Side-chain replacements in a nanobody against 2-aminomuconate deaminase

The target was 2-aminomuconate deaminase.

Target sequence: MTSSNLQRELINPAGSEILYDNYHFSQGVKVGSSIWVSGQVGLNNNFQPADGIVAQTRIAFQSIESILKEAGATMADIVELTSFHIDLHGEIEAFSAVKDEYVARNYPAWTAVGVTQLAVPGLLVEIRAVAVLGSGKE

Starting nanobody sequence: EVQLVESGGGLVQPGRSLTLSCAASGFLSSYNAVGWYRQAPGKQRELVAAITKGRIIYADSVKGRFTISRDNAKNSIYLQMNSLRPEDTALYYCAALELRFPYIKAYWGQGTQVTVSS

Modelled complex:
């Protein structure tokens, strides 16, 4: 580690720059081995909410995985998940089944909460992650 | 609402070049981004290249091979595709992107097919 500072690396996959330029946030931020992944949602590549909680959750985790890969990390490096749900009690079982596909073992900290709105009408879930590079090794 | 018409697709051999054109019926300069996406059989639509007000964006898979440009007088955008590869085979869509807080709204053309095969 250099003793002078820990410069942040901004992670903005191709196509996401318009959000960075106009809404002023990055998809991910890496400082040293720590990686903060902004909340990911279930918008398809036509910029519309995917149909249903299973599809939206899968897209959100795939987006997290892509951002982590660009940062040199894997899903196993996730140390904390926070999930925001429009219908937590009604959809948590379906959400959890998809989560198990992407986070299969060595489980991170997890907070799940209900919220009244997400950024785009029709969104059902948003998932924020924090990862530490290399922490997923057992 | 803008209408977008792509042209210039076709069948080409690997290593060759092709230029795609997109003519718009609406005022392209009023959109926050314009560009090209592609969708291969069985795959999701993905960004190829875009022009925003502040930068030009390329997917990593096409950097150095593809060049996007815009002609405001003709209300058109172009994609110069050099050193084409079989994996570039896809239906190519022209897109105009509008910021609709809190999201992006996309307007799509009908697409033009590019097939790269020996």
């Amino acid at each position: 580690m250099t003793s002078s500072n820990l410069q942040r690396e901004l992670i903005n996959p191709a196509g996401s720059e318009i959000l960075y330029d106009n809404y002023h946030f990055s998809q991910g931020v890496k400082v040293g081995s720590s990686i903060w992944v902004s909340g990911q949602v279930g918008l398809n590549n036509n910029f519309q909410p995917a149909d249903g909680i299973v599809a939206q959750t899968r897209i959100a985790f795939q987006s997290i995985e892509s951002i982590l890969k660009e940062a040199g990390a894997t899903m196993a490096d996730i140390v904390e998940l926070t999930s925001f749900h429009i219908d937590l009690h009604g959809e948590i079982e379906a959400f959890s089944a998809v989560k198990d596909e992407y986070v299969a073992r060595n489980y991170p900290a997890w907070t799940a909460v209900g919220v009244t709105q997400l950024a785009v009408p029709g969104l059902l879930v948003e998932i924020r992650a924090v990862a530490v590079l290399g922490s997923g090794k057992e | 609402e803008v209408q977008l018409v792509e042209s210039g697709g076709g069948l080409v051999q690997p290593g060759r070049s092709l230029t795609l054109s997109c003519a718009a019926s609406g005022f392209l300069s009023s959109y926050n981004a314009v560009g090209w996406y592609r969708q291969a059989p069985g795959k999701q639509r993905e960004l190829v290249a875009a022009i925003t007000k502040g930068r030009i964006i390329y997917a990593d898979s096409v950097k150095g091979r593809f060049t996007i440009s815009r002609d405001n007088a003709k209300n058109s955008i172009y994609l110069q595709m050099n050193s084409l590869r079989p994996e570039d085979t896809a239906l190519y869509y022209c897109a105009a992107l509008e910021l609709r807080f809190p999201y992006i709204k996309a307007y799509w053309g009908q697409g033009t097919q590019v097939t790269v095969s020996s």

All structures and binding outcomes described here were computed predictions, and none was measured in an experiment.

1. The first design combined R55Y in the nanobody's CDR2 with Y103H in CDR3, and it was inferior to the starting sequence by the score. R55 had formed a salt bridge with target D21 and rested against target E17, while Y103 had touched target V120. The new complex could not be modelled reliably, and neither replacement could be blamed alone. The starting sequence remained the current lead.

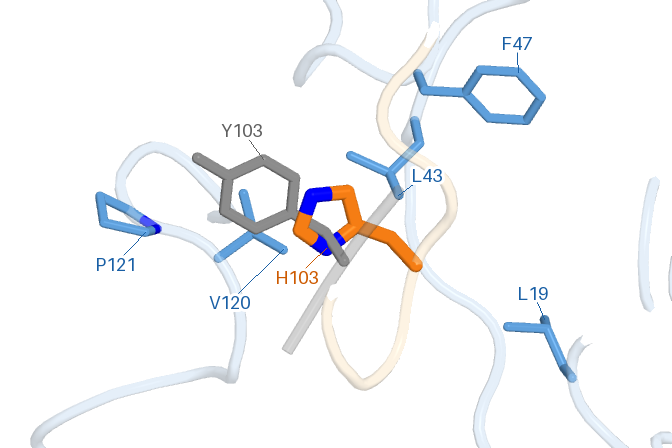
Y103H is shown near target F47, V120 and P121, with the old side chain in gray, the new one in orange and target residues in blue. The close-ups each come from a single predicted structure, whose polar contacts are dashed; a bond that most other predictions lack is treated as absent in the text.

2. L99N in CDR3 was predicted to diminish binding. The leucine had nestled against target I18, N22 and Y23, whereas the asparagine design had no dependable placement. A small polar amide was probably a poor match for this largely nonpolar patch.

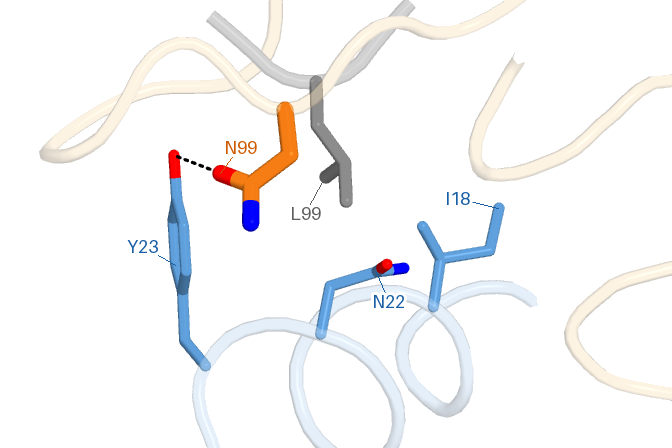
L99N is shown beside target I18, N22 and Y23.

3. Pairing I57H in CDR2 with L99I in CDR3 left predicted binding about the same, and neither was kept. Isoleucine met the same target residues as leucine at position 99, suggesting that another hydrophobic shape was acceptable. H57 stayed against target E17 but let go of target A14. Elsewhere, binder N32 and Q44 gained hydrogen bonds and F101 lost one.

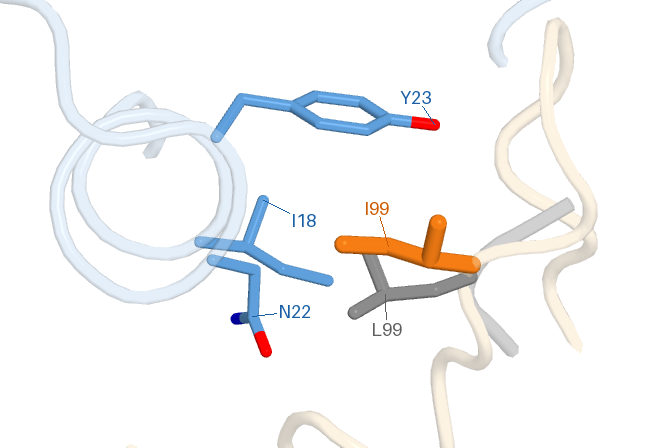
L99I is shown with target I18, N22 and Y23.

4. T52R in CDR2 gave a predicted loss. The threonine had only grazed target D21, and with arginine the nanobody could not be positioned with confidence. Although a positive charge near an aspartate can be favorable, there may have been too little room for so long a side chain.

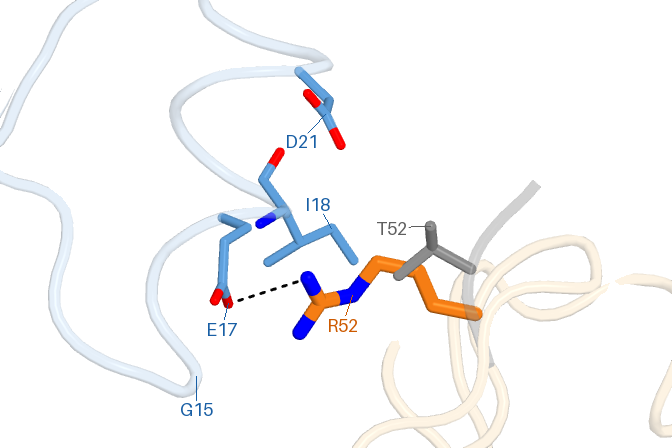
T52R is shown near target E17, I18 and D21.

5. R55V in CDR2 was inferior to the current lead by the score. Valine could not reproduce the arginine's salt bridge to target D21, and no reliable complex emerged. This single replacement suggested that a long, positive side chain suited the target's acidic pair, E17 and D21.

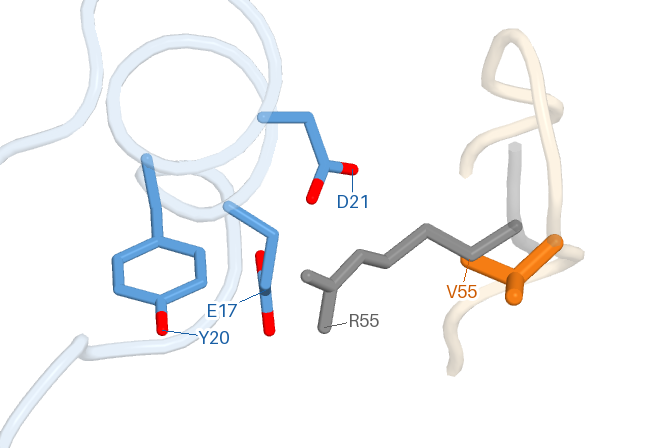
R55V is shown with target E17, Y20 and D21.

6. I57S in CDR2 together with L99F in CDR3 was roughly level with the current lead, which stayed in place. S57 exchanged the isoleucine's packing against target A14 and E17 for a hydrogen bond to E17. F99 still covered target I18, N22 and Y23. The two replacements could have been neutral individually or could have offset each other.

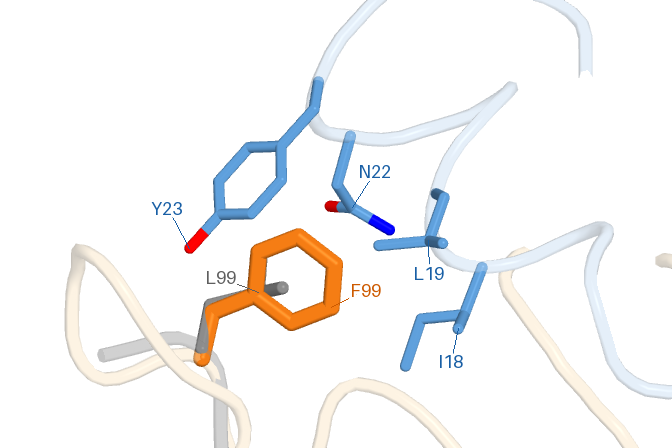
L99F is shown among target I18, L19, N22 and Y23.

7. L99E in CDR3 was predicted to diminish binding. No trustworthy arrangement was found once glutamate took over from the leucine that had lain against target I18, N22 and Y23. Burying a charge is costly, and nearby acidic target residues may have added repulsion.

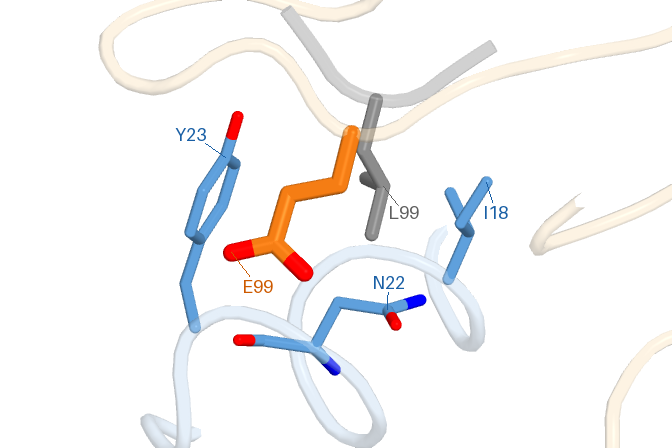
L99E is shown next to target I18, N22 and Y23.

8. R100G in CDR3 made no appreciable difference by the score and was not adopted. Arginine and glycine both merely brushed target Y23, so the side chain appeared to contribute little.

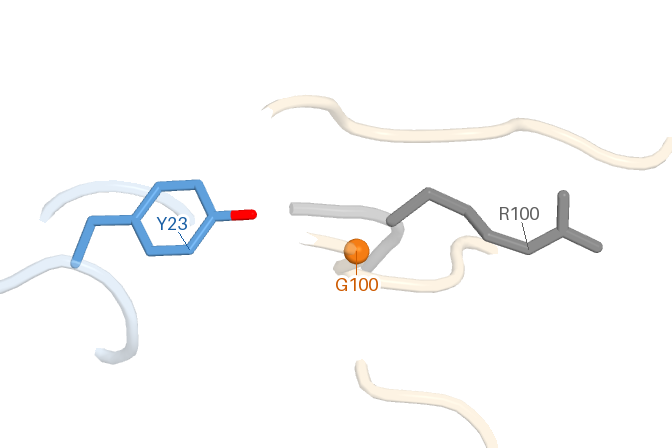
R100G is shown with target Y23.

9. Combining L99F and Y103R, both in CDR3, produced a predicted gain, and this design became the current lead. F99 retained the contacts with target I18, N22 and Y23. R103 lay against target V120, as the tyrosine had, and added a backbone hydrogen bond to target Y23. Binder N32 also bonded to target N22 and binder L97 reached target F47, although contacts with target A14 and L19 were lost. The loop may have settled more favorably, but this comparison could not divide the credit.

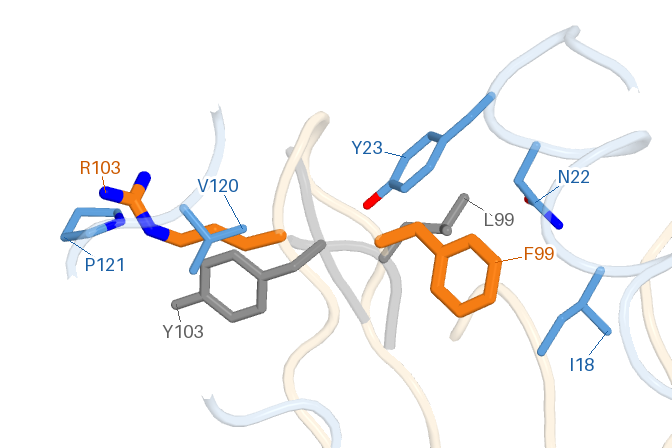
L99F and Y103R are shown with target I18, N22, Y23, V120 and P121.

10. I104F in CDR3 was inferior by the score to the new lead. The isoleucine had leaned on target F47, while the phenylalanine instead reached target L19, Y23, L43 and V120. Its binder neighbors paid a price: P102 lost target A119, and R103 lost both target V120 and its bond to target Y23. The larger ring probably disturbed the loop, so touching more residues brought no advantage.

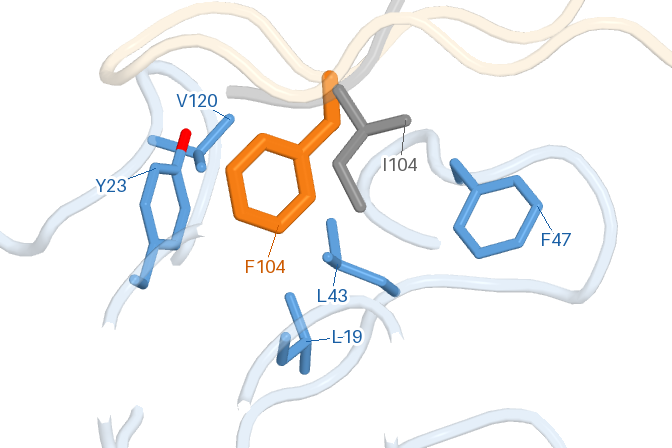
I104F is shown among target L19, Y23, L43, F47 and V120.

11. T52S in CDR2 was predicted to boost binding and was carried forward. Threonine had made only glancing contact with target I18 and D21, but serine formed a hydrogen bond to target N22. Removing a methyl group may have freed the hydroxyl to find this partner. Together with the arginine result, this pointed to a site with little space.

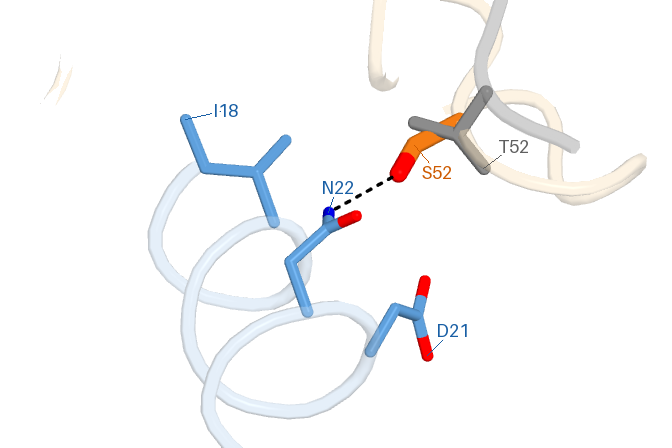
T52S is shown beside target I18, D21 and N22.

12. A33V in CDR1 was superior by the score and joined the current lead. Alanine had scarcely reached target I18, whereas valine packed against it, plausibly filling a small hydrophobic gap. Binder S52 also gained a hydrogen bond to target D21.

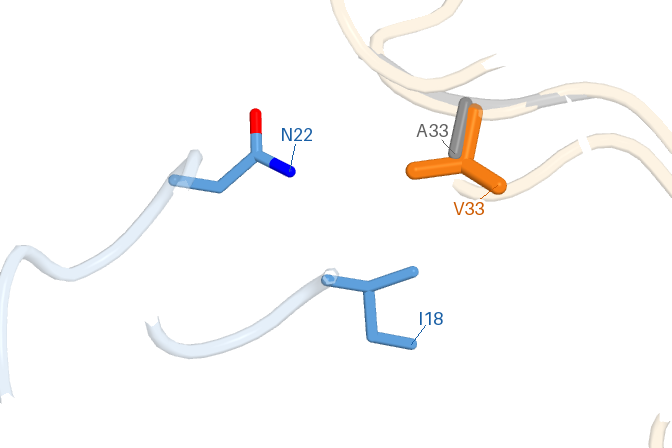
A33V is shown near target I18 and N22.

13. I57S in CDR2, this time alone, brought a predicted loss. Serine again replaced packing against target E17 with a hydrogen bond. Among other shifts, binder S52 lost its bond to target N22, and binder R100 lost its backbone bond to target Y23. The new polar contact, which would compete with water, apparently did not repay these losses.

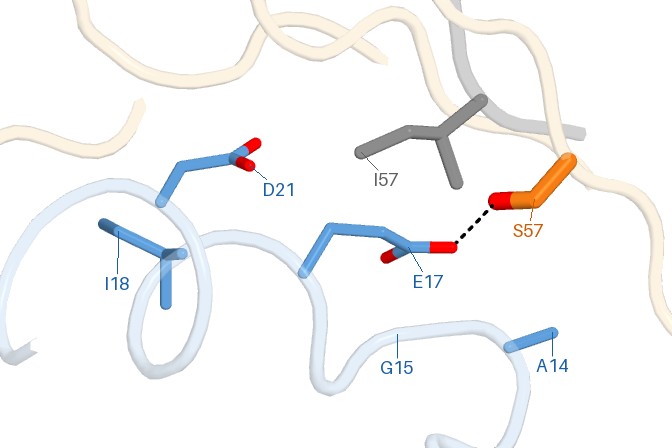
I57S is shown with target A14, G15 and E17.

14. The design carrying I57R in CDR2 and F99N in CDR3 was inferior by the score. R57 added a salt bridge to target E17, a hydrogen bond to the backbone of target N12 and contact with target A14. N99 bonded to target Y23 but no longer touched target I18, and binder S52 lost its bond to target N22. Poorer hydrophobic packing at position 99 would agree with the L99N result, though the arginine's own effect remained unknown.

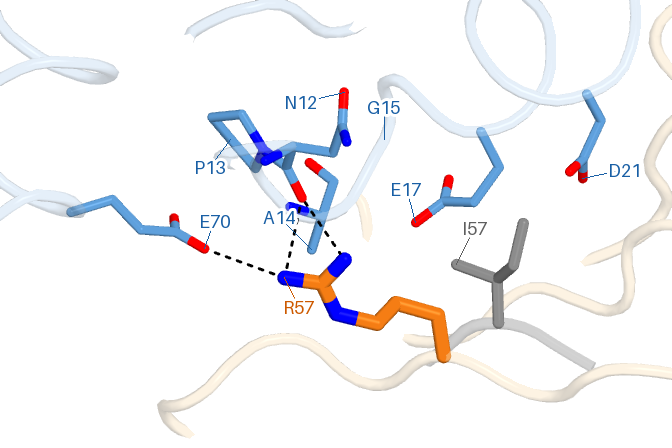
I57R is shown near target N12, A14 and E17.

15. F99L, which restored the original CDR3 leucine, was predicted to diminish binding. Leucine kept target N22 and Y23 but fell short of target I18, and hydrogen bonds from binder Q44 to target N45 and from binder S52 to target D21 disappeared. This reversal isolated a benefit of phenylalanine in the current lead, probably because its ring spanned the patch more fully.

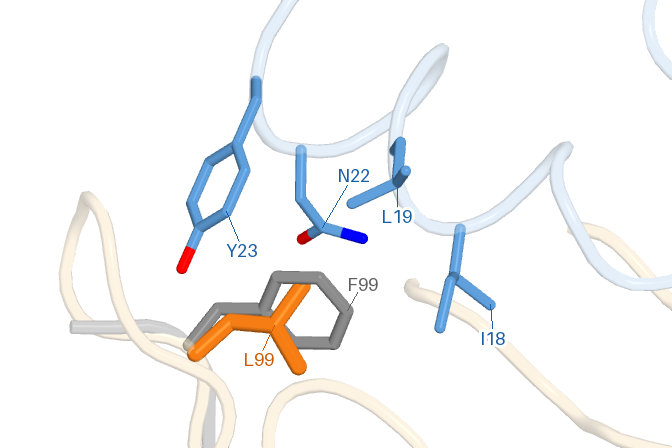
F99L is shown with target I18, L19, N22 and Y23.

16. F101L with I104L, both in CDR3, gave a large predicted loss. L101 still touched target Y23 but lacked the phenylalanine's backbone hydrogen bond to it. L104 stayed on target F47 and made its own backbone bond to target Y23. Binder R103 and A106 parted from target P121 and F47, respectively, and binder W108 lost its bond to target N46, while binder Y37 and W108 gained contact with target F47. Losing the aromatic ring may have mattered, but these mixed changes did not explain the size of the drop.

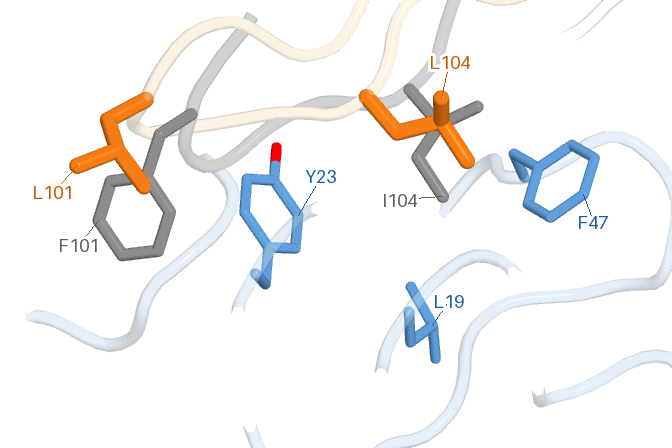
F101L and I104L are shown with target L19, Y23 and F47.

17. F101Y with I104G, at the same CDR3 positions, was far inferior by the score. F101 had engaged target Y23 and I104 had engaged target F47, but the altered nanobody had no reliable modelled position. Glycine removed a hydrophobic side chain and may have loosened the loop, while tyrosine added a hydroxyl to accommodate. Their effects could not be separated.

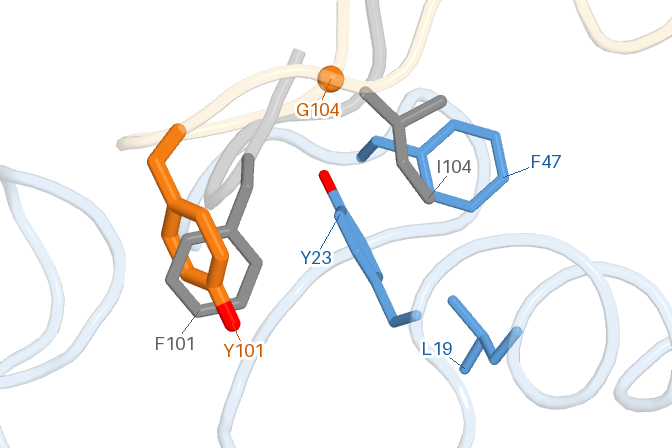
F101Y and I104G are shown near target L19, Y23 and F47.

The best design overall was design 12, which carried A33V, T52S, L99F and Y103R. It was far superior to the starting nanobody by the score, and its interface was predicted with confidence.

Final nanobody sequence: EVQLVESGGGLVQPGRSLTLSCAASGFLSSYNVVGWYRQAPGKQRELVAAISKGRIIYADSVKGRFTISRDNAKNSIYLQMNSLRPEDTALYYCAALEFRFPRIKAYWGQGTQVTVSS

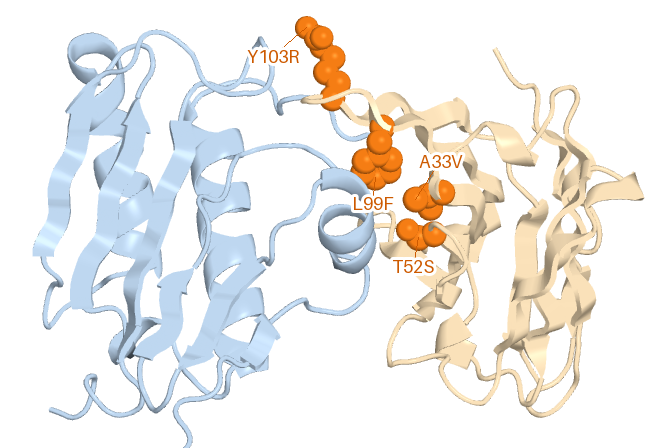
The whole final complex is shown with the target in pale blue, the nanobody in pale orange and the side chains that differ from the start as orange spheres.

The predictions favored a binder that gripped the target's helical stretch from E17 to Y23 with all three CDRs. Target I18 called for hydrophobic partners, supplied by binder V33 and F99, with the latter also covering target N22 and Y23. The polar side of the helix suited a small hydroxyl at binder position 52, bonded to target D21 and N22, and an arginine at position 55, paired with target D21. At binder position 57, isoleucine was preferred to serine.

In CDR3, the favored arrangement had backbone hydrogen bonds from R100, F101 and R103 to target Y23, with F101 also resting against that tyrosine. Binder P102 lay on target A119 and V120, and the aliphatic binder residues L97, I104 and A106 met target F47. Framework Q44, R45 and W108 added hydrogen bonds at target N45 and N46. In the binder, the predictions disfavored polar or acidic residues at 99, arginine at 52, removal of the arginine at 55, phenylalanine at 104, and especially the paired replacements of F101 and I104. Added contacts were no guarantee of a predicted gain when existing ones were lost in exchange.